# Designing an antibody Fv against an Xcc1710-like protein

The target is an Xcc1710-like domain-containing protein from Xanthomonadales.

Target sequence, possibly a single domain: MQLMWQPDESPRAITGVDGQRVRMGATWQTRSFWVDARRTQPWTPARLEDIDESALSELLDAGPEVILLGTGPRARLLAPALQAGILRRGCGIECMDNAAAARTYNVLLGEGRAVLAAFLIDAD

Starting Fv, numbered sequentially along each chain: VH: EVQLVESGGGLVQPGGSLRLSCAASGFTLSSYPIHWVRQAPGKGLEWVAYINPSSGYTSYADSVKGRFTISADTSKNTAYLQMNSLRAEDTAVYYCARNSSRFSIGIYFDYWGQGTLVTVSS VL: DIQMTQSPSSLSASVGDRVTITCRASQSIEPFLAWYQQKPGKAPKLLIYSASTLQSGVPSRFSGSGSGTDFTLTISSLQPEDFATYYCQQTLRIRSTFGQGTKVEIK

Folding the sequences together gives this model.
């Protein structure tokens, strides 16, 4: 039931997650994307293994204090070297499954945190 | 060497006011938000207020909203809790607590002061 | 608000015992949970954050586990200095909420 994690009133709130998709507003996203308080953008990596420094620099350039990385239907860890690089640029990052990332993002957004969520969606 | 020292507690009549101070050392307030957490005698912990000095964002428990104001003076590395319209149920030990870094997602309190007692009684 | 229900409210144990304290959140908060120890007349002390990560300086006999809404603090072999009150806290929201506390007493 979508009511379990109804978003705040922000137009960038996440409104649903199923195993392969993440819903923003009324639209299901079927490819990887990232979102913050200002915008939604396509994101190139489909899988955790596809994430490189260029993909992470795109997220960091948006200026978040914290990045939530949704790693798909199950939580997986980003390579420690990549995590360390993000921290050295003055940004926190946490990896979790997409449902957890969506719930956490909505909470942080509603409390005025400078949060960016990036969701991996493997469309096959 | 991280320390938080509360002061300003005391006895006050209902309807009165007090201002609590939380002097921080070993870190800068601009890097770590500050909370006030209180504990009534023999009771558990109750969160009261939050300030992020870097952004100016504040938040309050419903039980104190409109009566308490949290603030920070980064030049003095000190946070304050102005408590107005005090009630008997505000009687507690008041702790200031350091939030995990603003770059941390989780909101946990790694350092606490020793507390200052506020007693609201006729 | 995210309600935290802690159990038991108190327990009696002997030095060397394995002690388990549970905490349930009213909604999924994994891994956003912390555990604190508080001795009489003193401020709480952080033991565990992110559900299972030990704070620096905390003895390894303390461990945390859990998922979703259900979390556990374990003391594998209780020591004399461990007789205290323990609190869980949800660390997801700025508006923090704590469990009611578990007092661990000497048997």
């Amino acid at each position: 039931m979508q009511l379990m994690w109804q978003p705040d009133e922000s137009p960038r709130a996440i409104t649903g997650v199923d195993g392969q998709r993440v819903r923003m507003g009324a639209t299901w996203q079927t490819r990887s994307f990232w979102v913050d308080a200002r915008r939604t953008q396509p994101w190139t990596p489909a899988r955790l293994e596809d994430i490189d420094e260029s993909a992470l620099s795109e997220l960091l350039d948006a200026g978040p204090e914290v990045i939530l990385l949704g790693t798909g239907p199950r939580a997986r860890l980003l390579a420690p070297a990549l995590q360390a690089g993000i921290l050295r640029r003055g940004c926190g990052i946490e990896c979790m499954d997409n449902a957890a990332a969506a719930r956490t993002y909505n909470v942080l957004l509603g409390e005025g945190r400078a949060v960016l969520a990036a969701f991996l969606i493997d469309a096959d | 060497e991280v320390q938080l020292v509360e002061s300003g507690g005391g006895l006050v009549q209902p309807g009165g006011s007090l201002r609590l101070s939380c002097a921080a050392s070993g870190f800068t307030l601009s890097s770590y938000p500050i909370h006030w957490v209180r504990q009534a005698p023999g009771k558990g912990l109750e969160w009261v207020a939050y300030i992020n000095p870097s952004s100016g964002y504040t938040s309050y428990a419903d039980s104190v909203k409109g009566r308490f104001t949290i603030s920070a003076d980064t030049s003095k590395n000190t946070a304050y809790l102005q408590m107005n319209s005090l009630r008997a149920e505000d009687t507690a030990v008041y702790y200031c607590a350091r939030n995990s870094s603003r770059f941390s997602i989780g909101i946990y309190f790694d350092y606490w002061g020793q507390g200052t007692l506020v007693t609201v009684s006729s | 608000d995210i309600q935290m229900t802690q159990s038991p409210s108190s327990l009696s144990a002997s030095v060397g015992d394995r002690v388990t304290i549970t905490c349930r959140a009213s909604q999924s908060i994994e891994p956003f949970l912390a555990w604190y120890q508080q001795k009489p007349g003193k401020a709480p002390k952080l033991l565990i954050y992110s559900a299972s990560t030990l704070q620096s300086g905390v003895p390894s006999r303390f461990s945390g586990s859990g998922s979703g809404t259900d979390f556990t603090l374990t003391i594998s072999s209780l020591q004399p200095e461990d007789f205290a009150t323990y609190y869980c806290q949800q660390t997801l929201r700025i508006r923090s909420t704590f469990g009611q506390g578990t007092k661990v007493e000497i048997k």

All structures and binding outcomes here are predictions from a modeled interface, not measurements.

## The heavy-chain CDR3 loop

Problem: What does heavy-chain p.Phe103Gly do to the starting design?

Solution: It is predicted to be severely damaging. The phenylalanine rests against target loop residues Glu65, Gly90 and Cys91, and with glycine the candidate cannot be placed reliably. Losing the ring and loosening the backbone may both contribute. The starting Fv remains the working design.

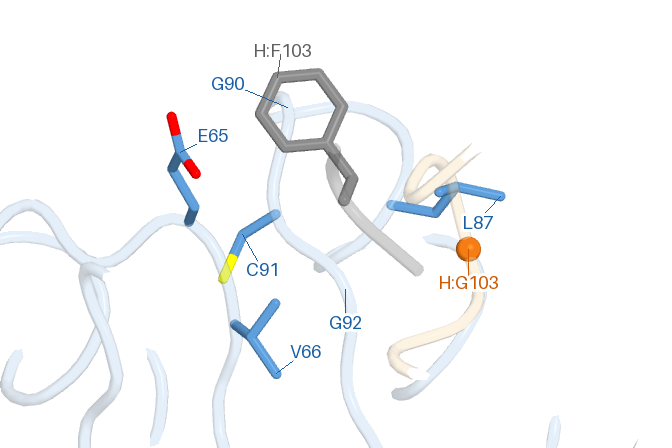
Heavy-chain p.Phe103Gly overlaid on the earlier pose, with the old side chain gray, the new residue orange, and target residues including Glu65, Gly90 and Cys91 blue. Throughout, dashed lines are the polar contacts of just the one model drawn; the text counts only contacts that most of the models share.

## The light-chain CDR3 and CDR1 loops

Problem: How does light-chain p.Arg93Ser, in CDR3, fare?

Solution: This mutation is computed to be favorable and joins the working design. Arginine leans on target Val107, whereas serine hydrogen-bonds to target Glu111. A small hydroxyl group probably suits this spot better than a long, charged chain lying against valine.

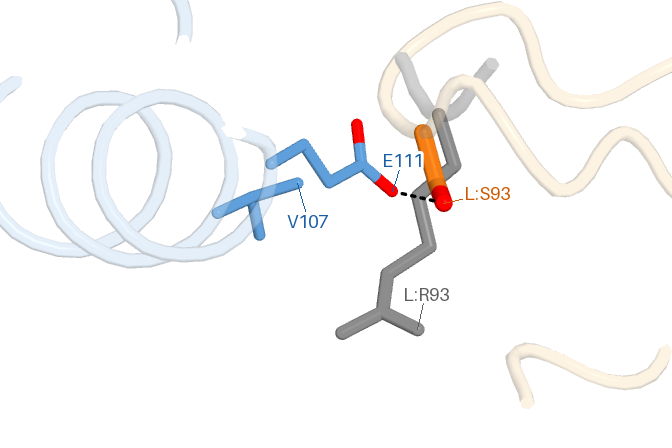
Light-chain p.Arg93Ser beside target Val107 and Glu111.

Problem: What follows from light-chain p.Pro31Tyr, in CDR1?

Solution: It is predicted to be advantageous and is carried forward. Proline makes no lasting contact, but tyrosine lies against target Glu94 and Met96 and hydrogen-bonds to that glutamate. Nearby, light-chain Glu30 gains contact with target Ala100 and a salt bridge to target Arg103, which loses its hydrogen bond to light-chain Ser28. The benefit may come from both the longer side chain and a resettled loop.

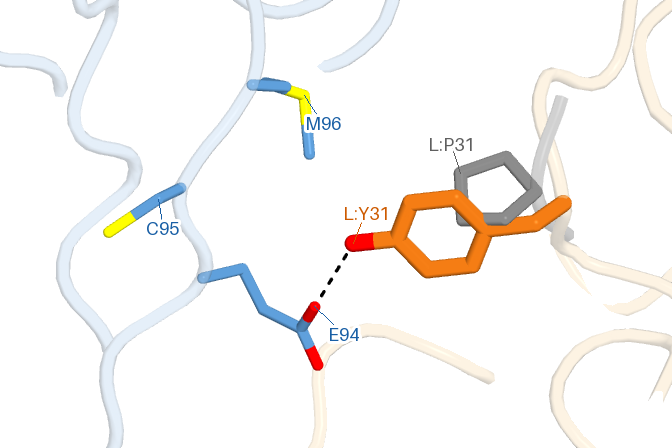
Light-chain p.Pro31Tyr with target Glu94, Cys95 and Met96.

## Heavy-chain CDR3 around target Arg113

Problem: What happens when heavy-chain p.Ser104Asp and p.Ile107Val come together?

Solution: The pair is predicted to be tolerated, with no clear gain, and is not adopted. Heavy-chain residue 104 still hydrogen-bonds to target Arg113 through backbone atoms, which may explain why its side chain can change. Valine, like isoleucine, only grazes that arginine.

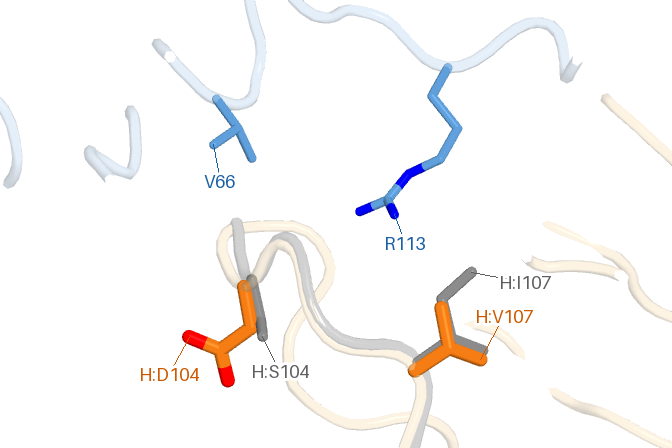
Heavy-chain p.Ser104Asp and p.Ile107Val near target Val66 and Arg113.

Problem: What about heavy-chain p.Ile107Asp?

Solution: This candidate is computed to be strongly unfavorable and is dropped. Isoleucine only brushes target Arg113, yet aspartate leaves no dependable model of the complex. So faint a contact does not explain the loss. The charge may disturb the loop itself, despite the positive residue nearby.

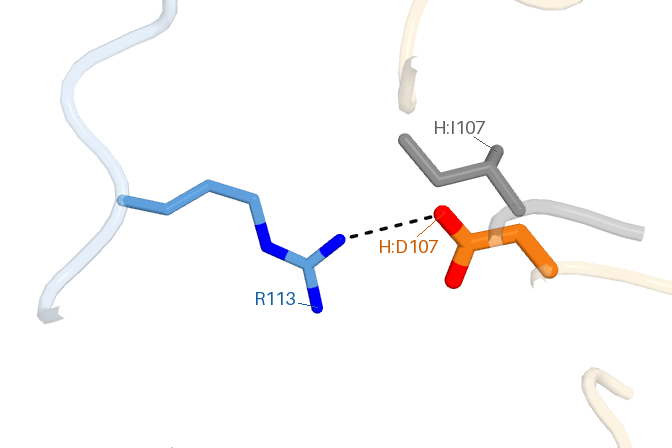
Heavy-chain p.Ile107Asp beside target Arg113.

Problem: How do heavy-chain p.Ser104Lys and p.Ile105Leu perform as a pair?

Solution: They are predicted to be advantageous, and both enter the working design. Each position keeps its backbone hydrogen bond to target Arg113. Leucine retains isoleucine's contacts with target Val66, Glu94 and Leu108 while trading Leu68 for Val115, and heavy-chain Ile107 now settles against target Arg113. Leucine's shape may fit this largely hydrophobic patch better, but neither mutation is tested alone, so neither can take the credit.

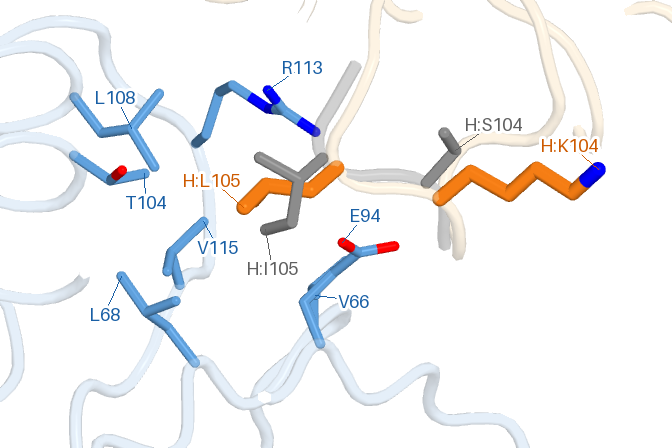
Heavy-chain p.Ser104Lys and p.Ile105Leu among target Val66, Leu68, Glu94, Leu108, Arg113 and Val115.

## The light chain along the target helix

Problem: What is the effect of light-chain p.Glu30Phe with p.Leu92Thr?

Solution: The combination is predicted to be severely damaging and is set aside. Phenylalanine touches target Ala100 and Arg103 but cannot form glutamate's salt bridge. Leucine sits against target Val107, while the smaller threonine only skims Val107 and Leu108.

Heavy-chain contacts shift too: Phe103 leaves target Glu65, and Leu105 exchanges target Leu108 and Val115 for Leu68. Lost charge pairing and thinner hydrophobic contact could both be responsible.

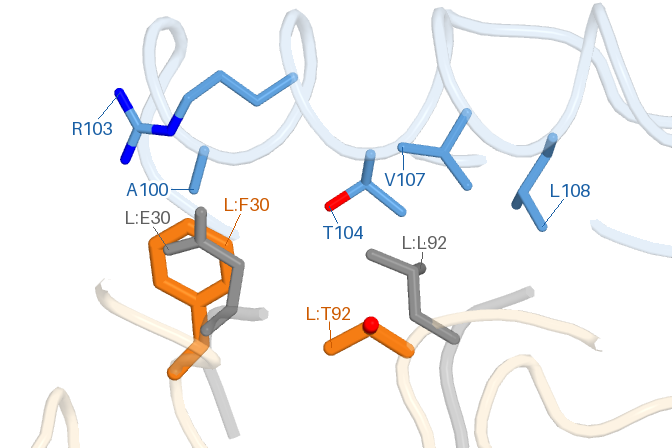
Light-chain p.Glu30Phe and p.Leu92Thr along target Ala100, Arg103, Val107 and Leu108.

Problem: How does light-chain p.Glu30Ile with p.Leu92Phe compare with the working design?

Solution: It is computed to be unfavorable, so neither mutation stays. Phenylalanine reaches beyond target Val107 to Arg103 and Thr104, while isoleucine keeps the contact with target Ala100 but forfeits the salt bridge. Among other shifts, heavy-chain Tyr57 loses its hydrogen bond to the backbone of target Glu111. Wider coverage of the helix apparently fails to offset the losses.

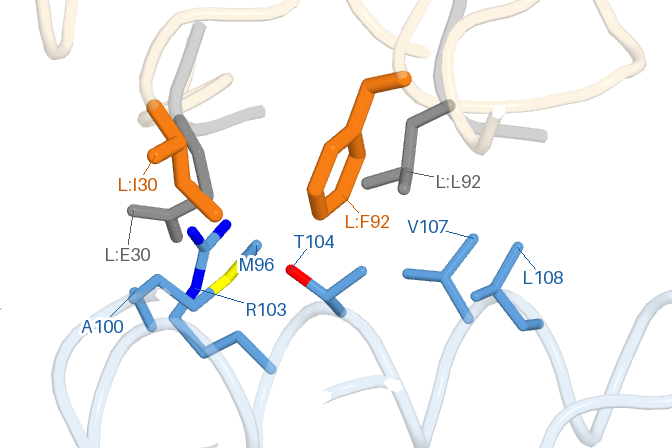
Light-chain p.Glu30Ile and p.Leu92Phe with target Ala100, Arg103, Thr104 and Val107.

## The CDR3 loops of both chains

Problem: What does heavy-chain p.Leu105Tyr change?

Solution: The mutation is predicted to be damaging, and leucine stays. Tyrosine still meets target Val66, Glu94 and Leu108, with a backbone hydrogen bond to Glu94 and a hydrogen bond to Arg113, but it loses Val115. Heavy-chain Tyr57 also stops resting on target Glu111 and Gly112, as does heavy-chain Arg102 on target Glu65. The larger ring may push its neighbors out of place.

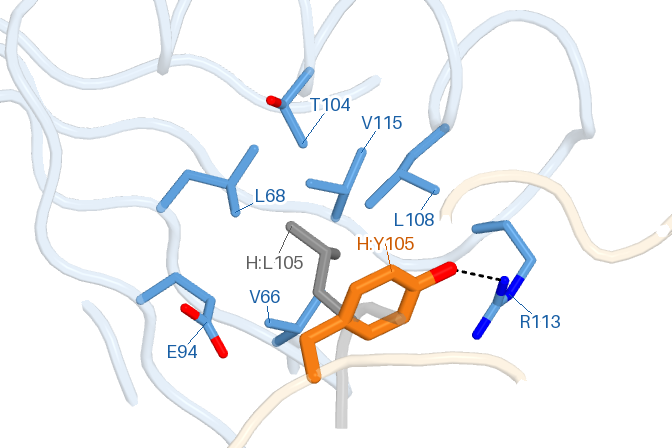
Heavy-chain p.Leu105Tyr among target Val66, Glu94, Leu108, Arg113 and Val115.

Problem: How does heavy-chain p.Ile107Val fare on its own?

Solution: It is predicted to be tolerated, leaving the working design unchanged. Isoleucine now lies against target Arg113, and the shorter valine scarcely reaches it. That contact therefore seems to contribute little.

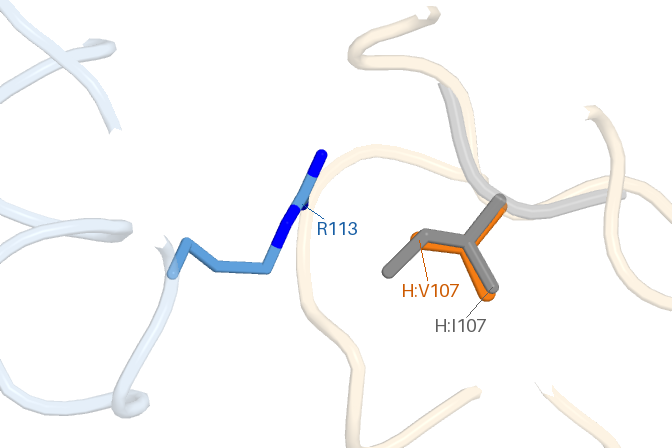
Heavy-chain p.Ile107Val next to target Arg113.

Problem: What comes of light-chain p.Ile94Tyr?

Solution: This candidate is computed to be unfavorable and is not kept. Tyrosine preserves isoleucine's backbone hydrogen bond to target Glu111 and its contacts with Glu111 and Arg113, and even adds a hydrogen bond to that arginine. The contacts do not explain the decline, but they show that an extra hydrogen bond need not improve a prediction.

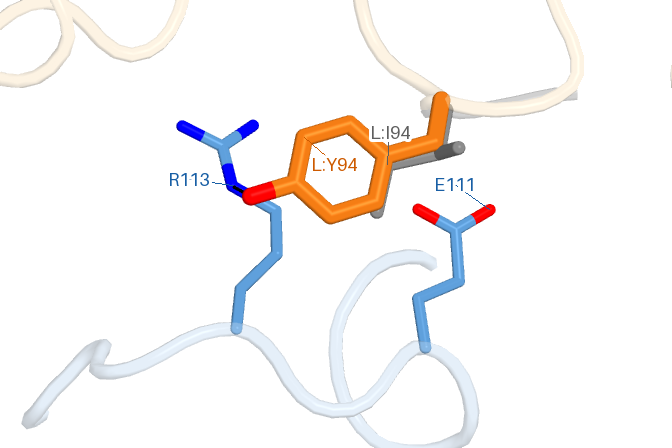
Light-chain p.Ile94Tyr beside target Glu111 and Arg113.

## Light-chain CDR1 and heavy-chain CDR3

Problem: What happens with heavy-chain p.Ile107Leu plus light-chain p.Tyr31Met?

Solution: Together they are computed to be about neutral, and the working design stands. Leucine maintains the contact with target Arg113. Methionine gives up tyrosine's hydrogen bond to target Glu94 and only lightly touches Glu94 and Met96. That bond may be dispensable, although one mutation could be masking the other.

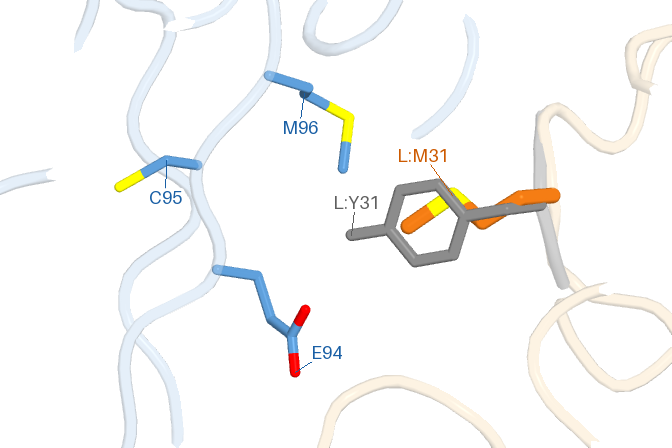
Light-chain p.Tyr31Met with target Glu94, Cys95 and Met96.

Problem: What does light-chain p.Phe32Asn do?

Solution: It is predicted to be highly damaging, so phenylalanine remains. The ring sits against target Met96, a good nonpolar partner, whereas asparagine finds no stable contact. Light-chain Tyr31 also loses target Met96, and heavy-chain Leu105 shifts from target Val115 toward Leu68 and Thr104. These wider changes suggest that the ring helps seat both chains.

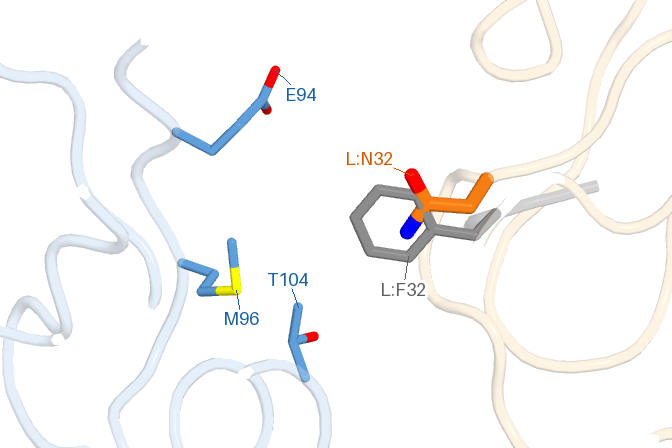
Light-chain p.Phe32Asn near target Glu94, Met96 and Thr104.

Problem: How does the design respond to light-chain p.Glu30Tyr?

Solution: The change is computed to be unfavorable, and glutamate is retained. Tyrosine touches target Ala100 and Arg103 without the salt bridge. Light-chain Tyr31 also parts from target Met96, and heavy-chain Ile107 from target Arg113. This single mutation agrees with the paired ones in suggesting that bulk cannot replace the negative charge here.

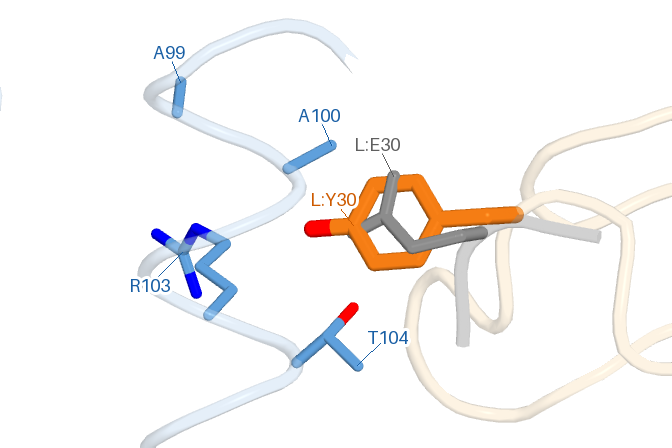
Light-chain p.Glu30Tyr beside target Ala99, Ala100, Arg103 and Thr104.

Problem: What is the result of heavy-chain p.Leu105His?

Solution: It is predicted to be severely damaging and is discarded. Leucine nestles among target Val66, Glu94, Leu108 and Val115, while the histidine candidate has no trustworthy binding arrangement. Taken with tyrosine, this suggests that rings bearing polar groups suit the patch less well than aliphatic side chains.

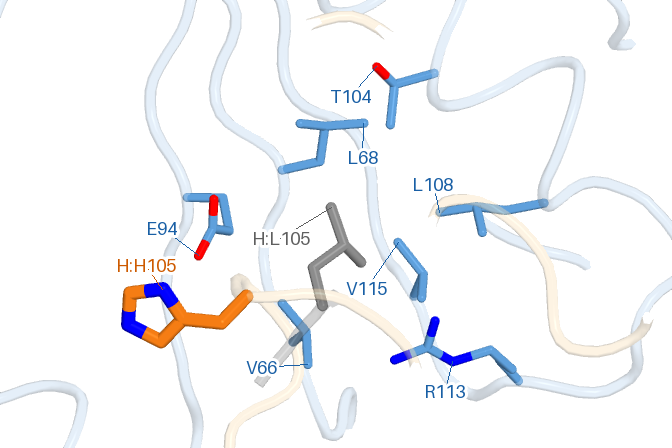
Heavy-chain p.Leu105His overlaid on the earlier pose, with target Val66, Glu94, Leu108 and Val115.

Problem: Where does light-chain p.Tyr31Asp lead?

Solution: This mutation is computed to be strongly unfavorable, so tyrosine stays. Tyrosine hydrogen-bonds to target Glu94 and rests on Met96, but with aspartate the Fv's placement becomes uncertain. Repulsion from that glutamate is a plausible cause, since uncharged proline and methionine both still allow a modeled complex.

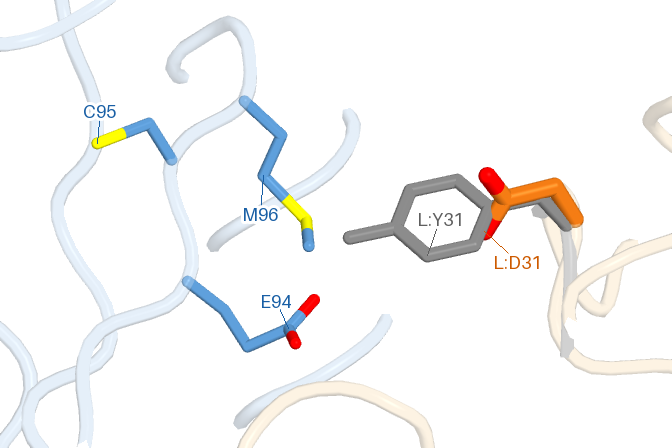
Light-chain p.Tyr31Asp overlaid on the earlier pose, with target Glu94, Cys95 and Met96.

Problem: What about light-chain p.Ser28Gln?

Solution: It is predicted to be tolerated, with no clear benefit, and is not adopted. Glutamine lies against target Arg103, which serine hardly reaches. Heavy-chain Leu105 meanwhile trades target Leu108 for Leu68 and gains a backbone hydrogen bond to target Glu94. These changes appear either minor or mutually canceling.

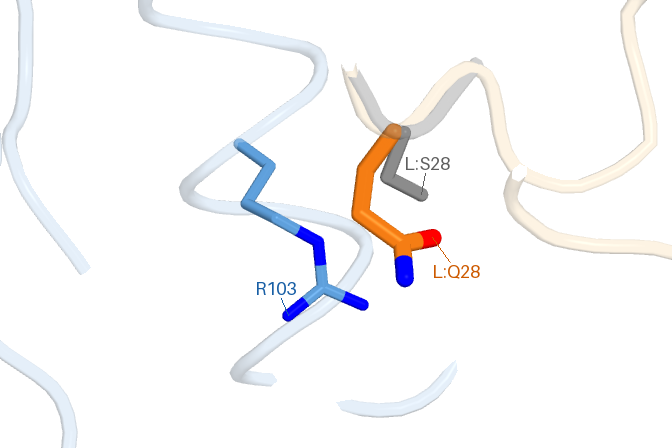
Light-chain p.Ser28Gln next to target Arg103.

## The whole interface

The best design overall carries heavy-chain p.Ser104Lys and p.Ile105Leu with light-chain p.Pro31Tyr and p.Arg93Ser. It is computed to be far more favorable than the starting Fv, and its interface is modeled with confidence.

Final sequence: VH: EVQLVESGGGLVQPGGSLRLSCAASGFTLSSYPIHWVRQAPGKGLEWVAYINPSSGYTSYADSVKGRFTISADTSKNTAYLQMNSLRAEDTAVYYCARNSSRFKLGIYFDYWGQGTLVTVSS VL: DIQMTQSPSSLSASVGDRVTITCRASQSIEYFLAWYQQKPGKAPKLLIYSASTLQSGVPSRFSGSGSGTDFTLTISSLQPEDFATYYCQQTLSIRSTFGQGTKVEIK

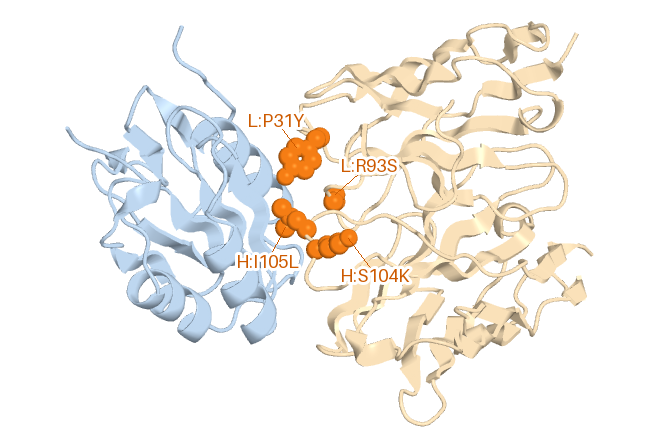
The final complex, with the target pale blue, the binder pale orange, and side chains that differ from the start as orange spheres.

On the heavy chain, the predictions favor an aromatic Phe103 against target Glu65 and Gly90, and an aliphatic Leu105 among target Val66, Leu108 and Val115. Heavy-chain position 104 accepts varied side chains while keeping its backbone bond, and position 107 accepts similar aliphatic ones. Heavy-chain Tyr57 bonds to target Glu111 and heavy-chain Arg102 pairs with target Glu65, though neither is tested by mutation.

On the light chain, they favor an acidic Glu30 facing target Arg103, a large uncharged residue at 31 and an aromatic Phe32 over target Met96, and a small polar Ser93 beside target Glu111. They also favor keeping light-chain Ile94 and, less certainly, Leu92, which changes only alongside Glu30.

The choices to avoid, by these predictions, are glycine at heavy-chain 103, polar rings at heavy-chain 105, aspartate at heavy-chain 107 or light-chain 31, asparagine at light-chain 32, tyrosine at light-chain 94, and trading the salt bridge of light-chain Glu30 for bulk.